# Minibinder variants against a glutaconyl-CoA decarboxylase subunit

The target was the bacterial biotin carboxyl carrier protein of glutaconyl-CoA decarboxylase.

Target sequence: MWEGERLIEAQLKRGGKTQVADQSKGTPVVVPMVGKIIAVDVKVGDKVEENSQMALLEAMKMEIPVVAPVSGTIKELNVSVGQTVQADTVLAVIE

Starting binder: SSHKIRKLARILAWFVKLYKRPVALYMEAARRGDREKARRYRRIARTNFRNARKVLRELKALLA

Co-folded model of the target and the binder:
Amino acid sequence: MWEGERLIEAQLKRGGKTQVADQSKGTPVVVPMVGKIIAVDVKVGDKVEENSQMALLEAMKMEIPVVAPVSGTIKELNVSVGQTVQADTVLAVIE
Amino acid sequence: SSHKIRKLARILAWFVKLYKRPVALYMEAARRGDREKARRYRRIARTNFRNARKVLRELKALLA
């Protein structure tokens, strides 16, 4: 139990370091693994709550909800349905 | 292989994070009587839990 929580917290603190193109502050929403976007449930300008579903990723024969890590407004949306993405792809930015 | 094990462990950590938070949000929504939010958070929590169990089974098979 405690190892899993520490790994999650370390990944959260480590993420977001490669945002040289980020002109405004925001929280990047990253994907956890290579897969295909099979649904996008938000658009730029939508208000989202923490843990609301933004997209659905198909990988390893699973449908994986990609959820908002924070509450805020969708500033950027960088994926579309049908797109294959890599681990650590920034799917969206929330402010 | 150790690369696949590390990848699956990272994915499991992602699902564990997603599992804990929607359970808390479900309880908050239920206490407020917000049935629509409660159903949404419960569904996300169930899906994440199911996915986490699948990843854990694959990890156990690789470590056997």

All structures and binding effects described here came from computation rather than measurement.

## 1. Tyr41Gln

Tyr41, in the binder's second helix, rested against Asn51 in a target loop. Replacing it with glutamine was computed to be favorable, and the variant became the parent. Gln41 kept the packing and added hydrogen bonds to both the backbone and side chain of target Asn51, although binder Pro22 lost contact with that residue. The flexible amide probably matched this polar loop better than the ring had.

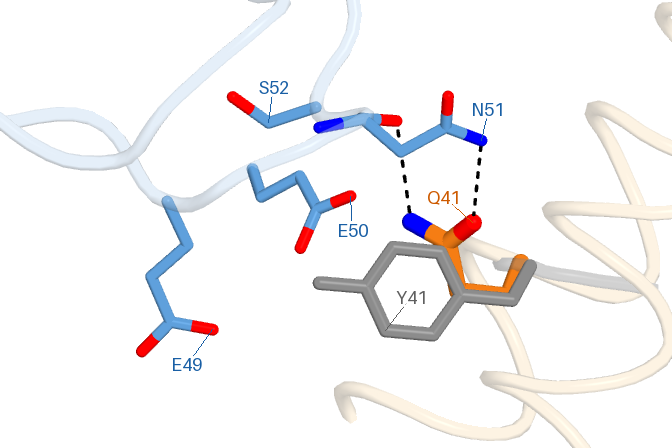
Tyr41Gln beside target Glu49, Glu50, Asn51 and Ser52, with the old side chain in gray, the new one in orange and the target's residues in blue. In every panel, a dashed line is a polar contact in that particular model; the text follows the consensus of the predictions, so the two can differ.

## 2. Asn51Asp

The binder's own Asn51, in helix 2, lay against target Met62 and hydrogen-bonded to the backbone of Glu63. The change to aspartate was computed to be strongly unfavorable, so the parent was kept. No reliable binding arrangement emerged. Aspartate lacks asparagine's side-chain hydrogen-bond donor and would bring a negative charge near target Glu63, either of which could have disrupted the interaction with this strand.

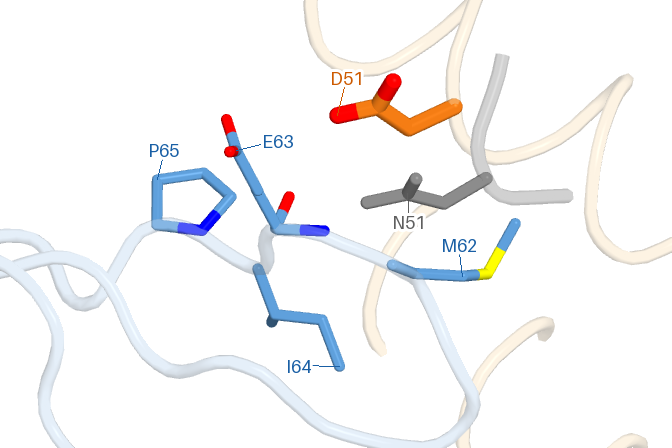
Binder Asn51Asp with target Met62, Glu63, Ile64 and Pro65.

## 3. Leu8Trp

Leu8, early in helix 1, touched Met60 in a target loop. Tryptophan here was computed to be roughly neutral and was not adopted. Trp8 met the same methionine and found no other partner, suggesting that the site had room for a larger side chain but little use for it.

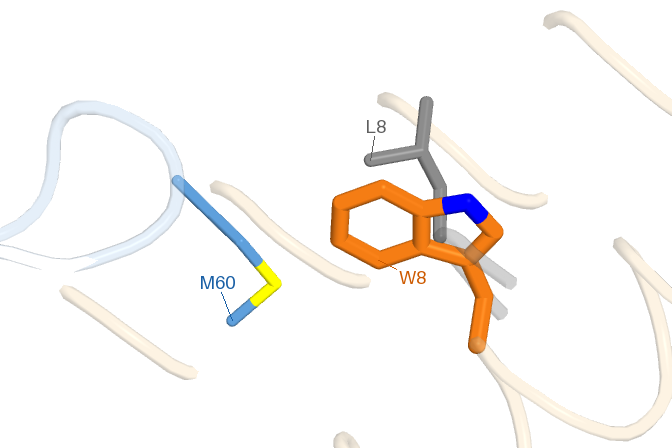
Leu8Trp next to target Met60.

## 4. Leu25Lys

Leu25 of helix 1 leaned on target Asn51. Its mutation to lysine was computed to be highly unfavorable, and the leucine stayed. The variant could not be placed on the target with confidence. Although the neighboring target loop was acidic, this position may have needed nonpolar bulk more than a positive charge.

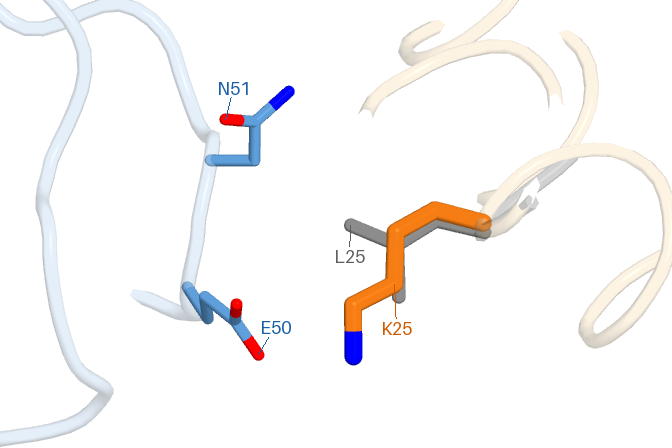
Leu25Lys, laid onto the parent's pose, with target Glu50 and Asn51.

## 5. Asn48Phe

Asn48, in helix 2, only grazed Pro65 on a target strand. Phenylalanine in its place was computed to be favorable, giving a new parent. Phe48 made a full packing contact with the proline. Aromatic faces often pair well with proline rings, which probably explained the gain over a small polar side chain.

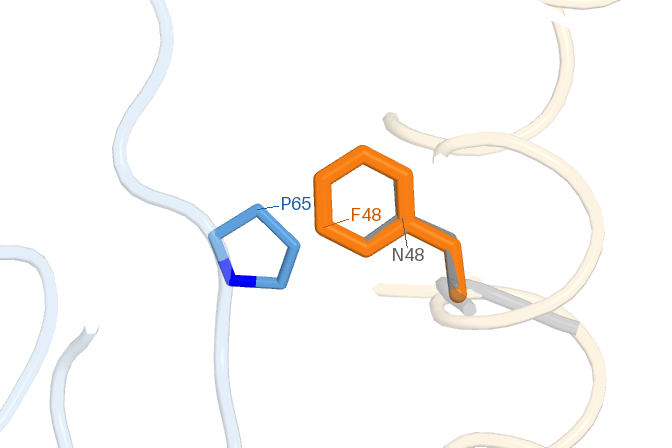
Asn48Phe beside target Pro65.

## 6. Arg21Tyr and Lys37Asn

Arg21 in helix 1 formed a salt bridge with target Glu50, and Lys37 in helix 2 formed another with target Glu49. Changing them to tyrosine and asparagine, respectively, was computed to be very unfavorable, and neither mutation was kept. The variant had no convincing bound pose. Removing two positive charges opposite an acidic loop was a plausible cause, but the effects of the two mutations could not be separated.

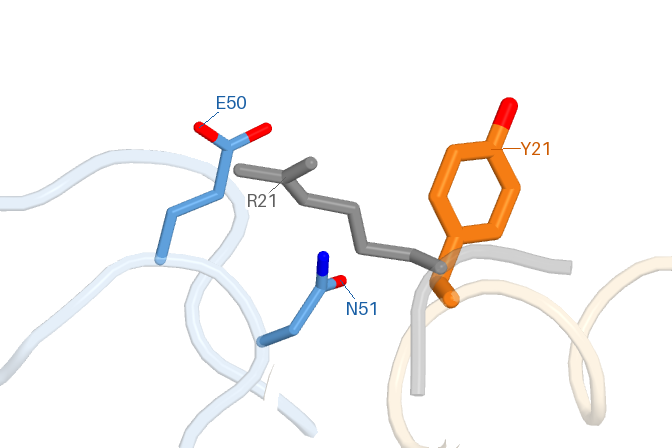
Arg21Tyr with target Glu50 and Asn51.

## 7. Leu25Val and Arg40Tyr

Leu25 sat against target Asn51, while Arg40 in helix 2 had no consistent target partner. Introducing valine and tyrosine at these positions was computed to be strongly unfavorable, leaving the parent unchanged. Tyr40 packed against target Ser52 and hydrogen-bonded to the backbone of Gln53, but the shorter Val25 scarcely reached target Asn51. Binder Gln41 also lost its hydrogen bond to that asparagine's side chain, and binder Ile44 came off target Val67. The new contacts apparently did not repay these losses, though neither mutation could be blamed individually.

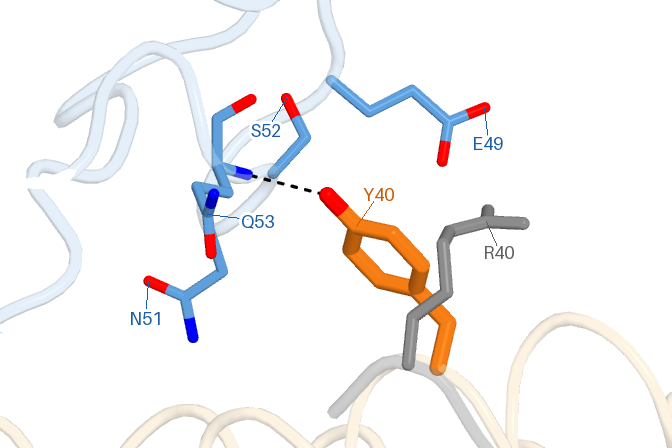
Arg40Tyr with target Glu49, Asn51, Ser52 and Gln53.

## 8. Asn51His

Binder Asn51, which contacted target Met62 and the Glu63 backbone, was changed to histidine. This was computed to be unfavorable, and asparagine was retained. His51 preserved both interactions and also touched target Ile64, but the salt bridge from binder Lys37 to target Glu49 disappeared. Unlike aspartate, histidine could still donate a hydrogen bond, yet its larger ring may have disturbed the seating of helix 2.

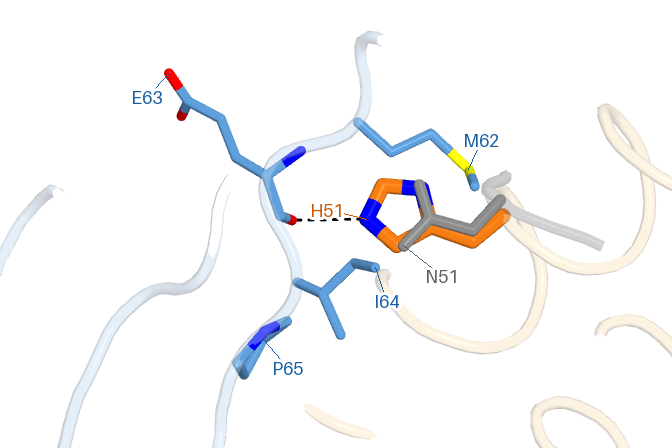
Binder Asn51His with target Met62, Glu63, Ile64 and Pro65.

## 9. Thr47Met and Phe48Asn

Thr47 and Phe48, neighbors in helix 2, both touched target Pro65. The first became methionine and the second reverted to asparagine. Together the mutations were computed to make little difference, so the parent stood. Met47 contacted target Glu63 as well as Pro65, and binder Arg43 gained a hydrogen bond to target Gln53, while Asn48 again only brushed the proline. The added contacts may have offset the loss of the aromatic ring.

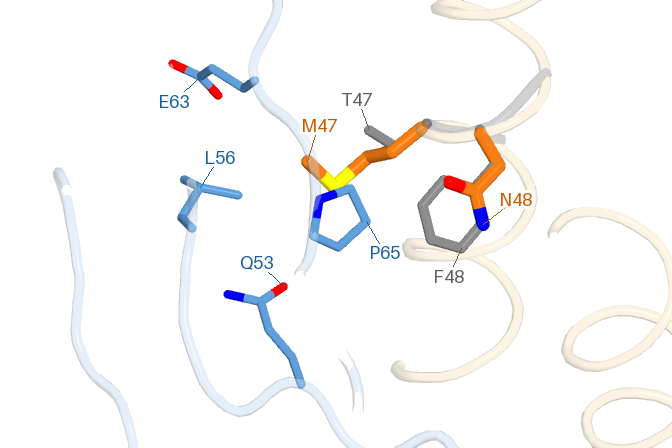
Thr47Met and Phe48Asn with target Gln53, Leu56, Glu63 and Pro65.

## 10. Phe15Leu

Phe15 in helix 1 spanned Met62 and Ile64 on the target strand. A leucine there was computed to be unfavorable and was discarded. Leu15 held on to Met62 but no longer reached Ile64. This hydrophobic patch seemed to need a side chain broad enough to cover both residues.

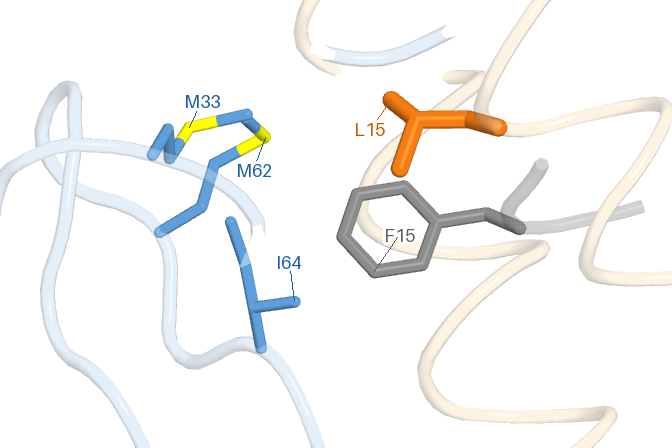
Phe15Leu with target Met33, Met62 and Ile64.

## 11. Arg21Gln

Arg21, the salt-bridge partner of target Glu50, was replaced by glutamine. The mutation was computed to be highly unfavorable, and the parent remained. Gln21 made no lasting target contact, and the binder shifted. Binder Arg40 picked up a salt bridge with target Glu49, but binder Gln41 lost both hydrogen bonds to target Asn51. Leaving position 21 with no hold on the loop probably loosened this end of the interface.

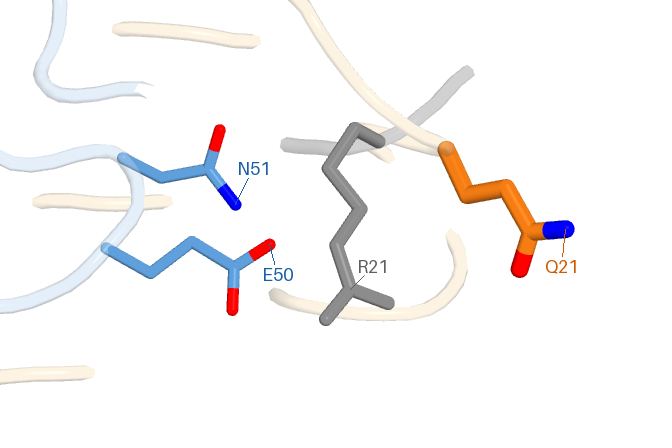
Arg21Gln with target Glu50 and Asn51.

## 12. Phe48Met

Phe48 lay against target Pro65. Exchanging it for methionine was computed to be unfavorable, so phenylalanine stayed. Met48 still touched the proline, and the contacts alone did not explain the difference. A flat, rigid ring may simply have fitted the proline better than a flexible chain.

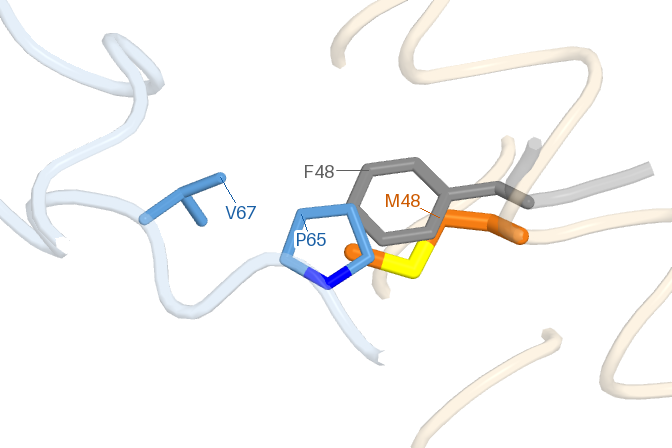
Phe48Met with target Pro65 and Val67.

## 13. Thr47Met

Thr47, which touched target Pro65, became methionine, this time with Phe48 left in place. The single mutation was computed to be favorable and was carried into the parent. Met47 reached target Glu63 as well as Pro65. Its longer chain likely covered more of the strand, and methionine generally suits a helix better than threonine does. The result supported the idea that the two mutations in variant 9 had canceled out.

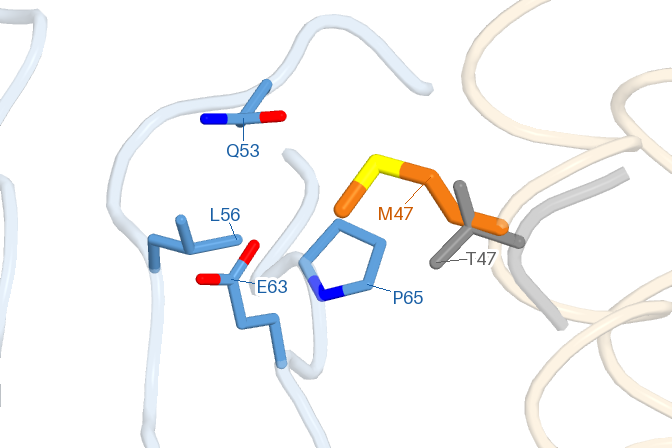
Thr47Met with target Gln53, Leu56, Glu63 and Pro65.

## 14. Ile44Met

Ile44, in helix 2, nestled against target Pro65 and Val67. Here methionine was computed to be very unfavorable, and isoleucine was kept. Met44 retained Val67 but traded Pro65 for target Gln53. Binder Gln41 lost its hydrogen bond to the backbone of target Asn51, and binder Lys54 lost contact with target Lys61. The compact, branched isoleucine probably set the spacing between helix and target in a way that the longer chain could not.

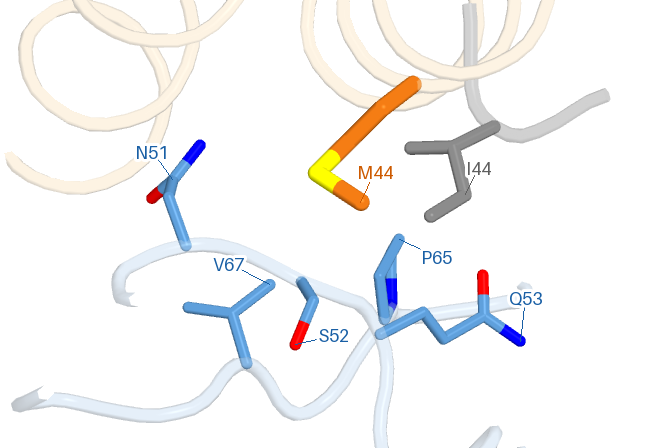
Ile44Met with target Asn51, Ser52, Gln53, Pro65 and Val67.

## 15. Ile11Pro

Ile11 in helix 1 contacted target Met60. Proline at this position was computed to be unfavorable and was not taken forward. Pro11 still met the methionine, so a lost contact was not the explanation. Proline lacks the backbone NH used in helical hydrogen bonding and may have strained helix 1.

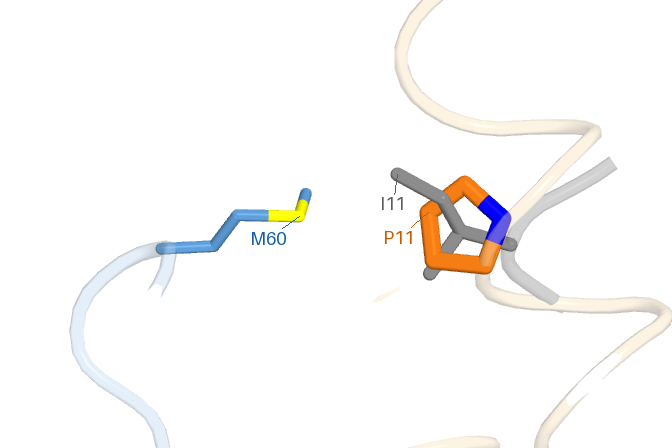
Ile11Pro near target Met60, with the old binder laid onto the new pose.

## 16. Gln41Lys

Gln41 packed against target Asn51 and hydrogen-bonded to its backbone and side chain. A change to lysine was computed to be unfavorable, leaving glutamine in the parent. Lys41 turned instead to a salt bridge with target Glu49 and a hydrogen bond to the Glu50 backbone, while binder Pro22 regained contact with target Asn51. The amide's paired hydrogen bonds appeared to be worth more than this alternative, despite its complementary charges.

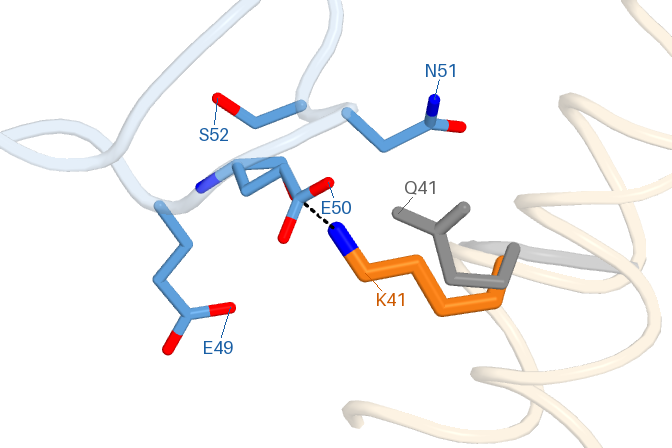
Gln41Lys with target Glu49, Glu50, Asn51 and Ser52.

## 17. Trp14Tyr and Leu18Glu

In helix 1, Trp14 touched target Pro32, Met33 and Ile64, whereas Leu18 had no persistent target contact. Their replacement by tyrosine and glutamate, respectively, was computed to be favorable, and both entered the parent. Tyr14 kept Pro32 and Met33 but gave up Ile64, and Glu18 just brushed target Val67. Binder Phe15 gained contact with target Met33, while binder Lys54 came away from target Lys61. The smaller ring may have let Phe15 settle closer, but the contacts offered no clear explanation, and neither mutation was tested alone.

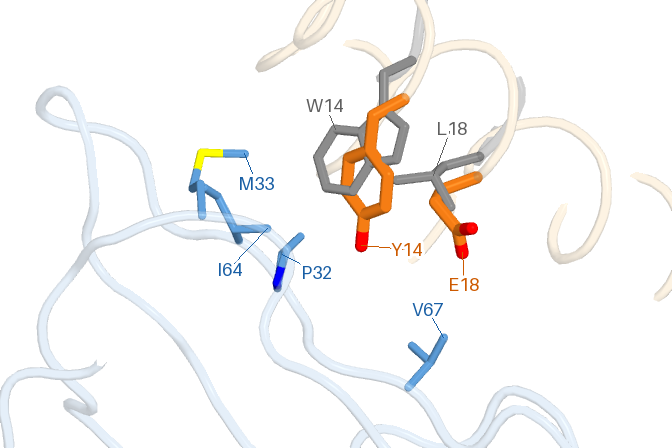
Trp14Tyr and Leu18Glu with target Pro32, Met33, Ile64 and Val67.

## 18. Arg21Leu

In this parent, Arg21 formed its salt bridge with target Glu50 and also lay against target Asn51. Leucine was computed to be essentially neutral, and arginine was retained. Leu21 packed against both residues without any charge pairing. Set beside the glutamine variant, albeit made in an earlier parent, this suggested that staying in contact with the loop mattered more than the salt bridge itself.

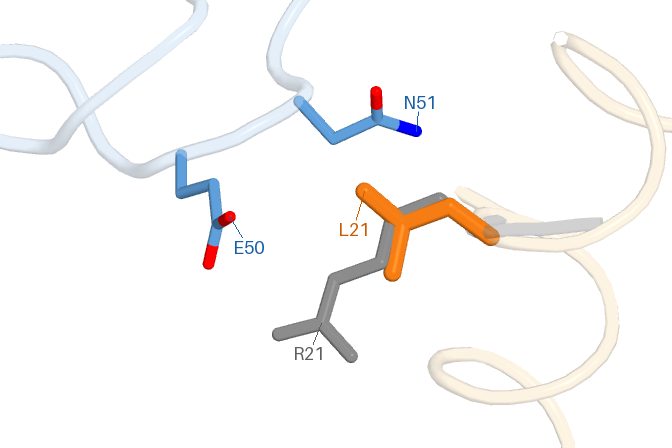
Arg21Leu with target Glu50 and Asn51.

## The final design and the target's preferences

The best design was variant 17, which carried Trp14Tyr, Leu18Glu, Tyr41Gln, Thr47Met and Asn48Phe. It had a confidently modelled interface and was computed to be far more favorable than the starting binder.

Final binder: SSHKIRKLARILAYFVKEYKRPVALYMEAARRGDREKARRQRRIARMFFRNARKVLRELKALLA

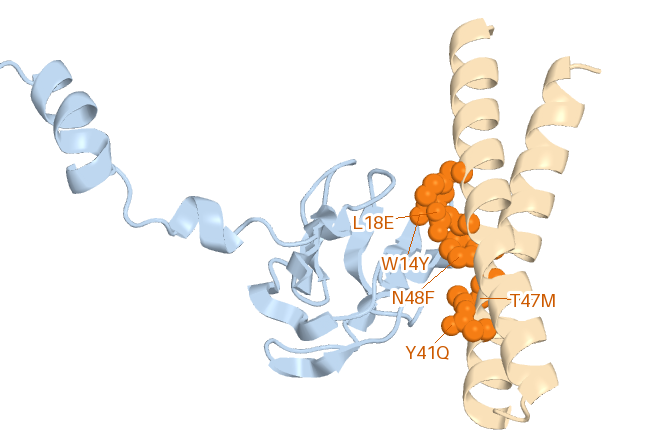
The whole final complex, with the target in pale blue, the binder in pale orange and the side chains that differ from the start as orange spheres.

Along the target strand from Met62 to Val67, the predictions favored closely fitted, mostly nonpolar side chains from helix 2: branched Ile44 on Val67, long Met47 across Glu63 and Pro65, and aromatic Phe48 on Pro65. Binder Asn51 supplied a small, neutral hydrogen-bonding group for the Glu63 backbone, and binder Lys54 and Val55 rested on Met62.

From helix 1, the predictions favored a broad aromatic at position 15 to cover target Met33, Met62 and Ile64. Beside it, Ile11 contacted target Met33 and Met60, and Tyr14 contacted target Pro32 and Met33, though the tyrosine was favored only in combination with Glu18. At the target loop from Glu49 to Asn51, the preferred binder residues were Gln41 for its paired hydrogen bonds, Leu25 for packing, and either arginine or leucine at position 21.

The predictions argued against aspartate or histidine at binder position 51, methionine at 44 or 48, leucine at 15, proline at 11, glutamine at 21, and lysine at 25 or 41. Overall, they favored close packing on the target's strand and preserved hydrogen bonds to its Asn51 over simply adding bulk or positive charge.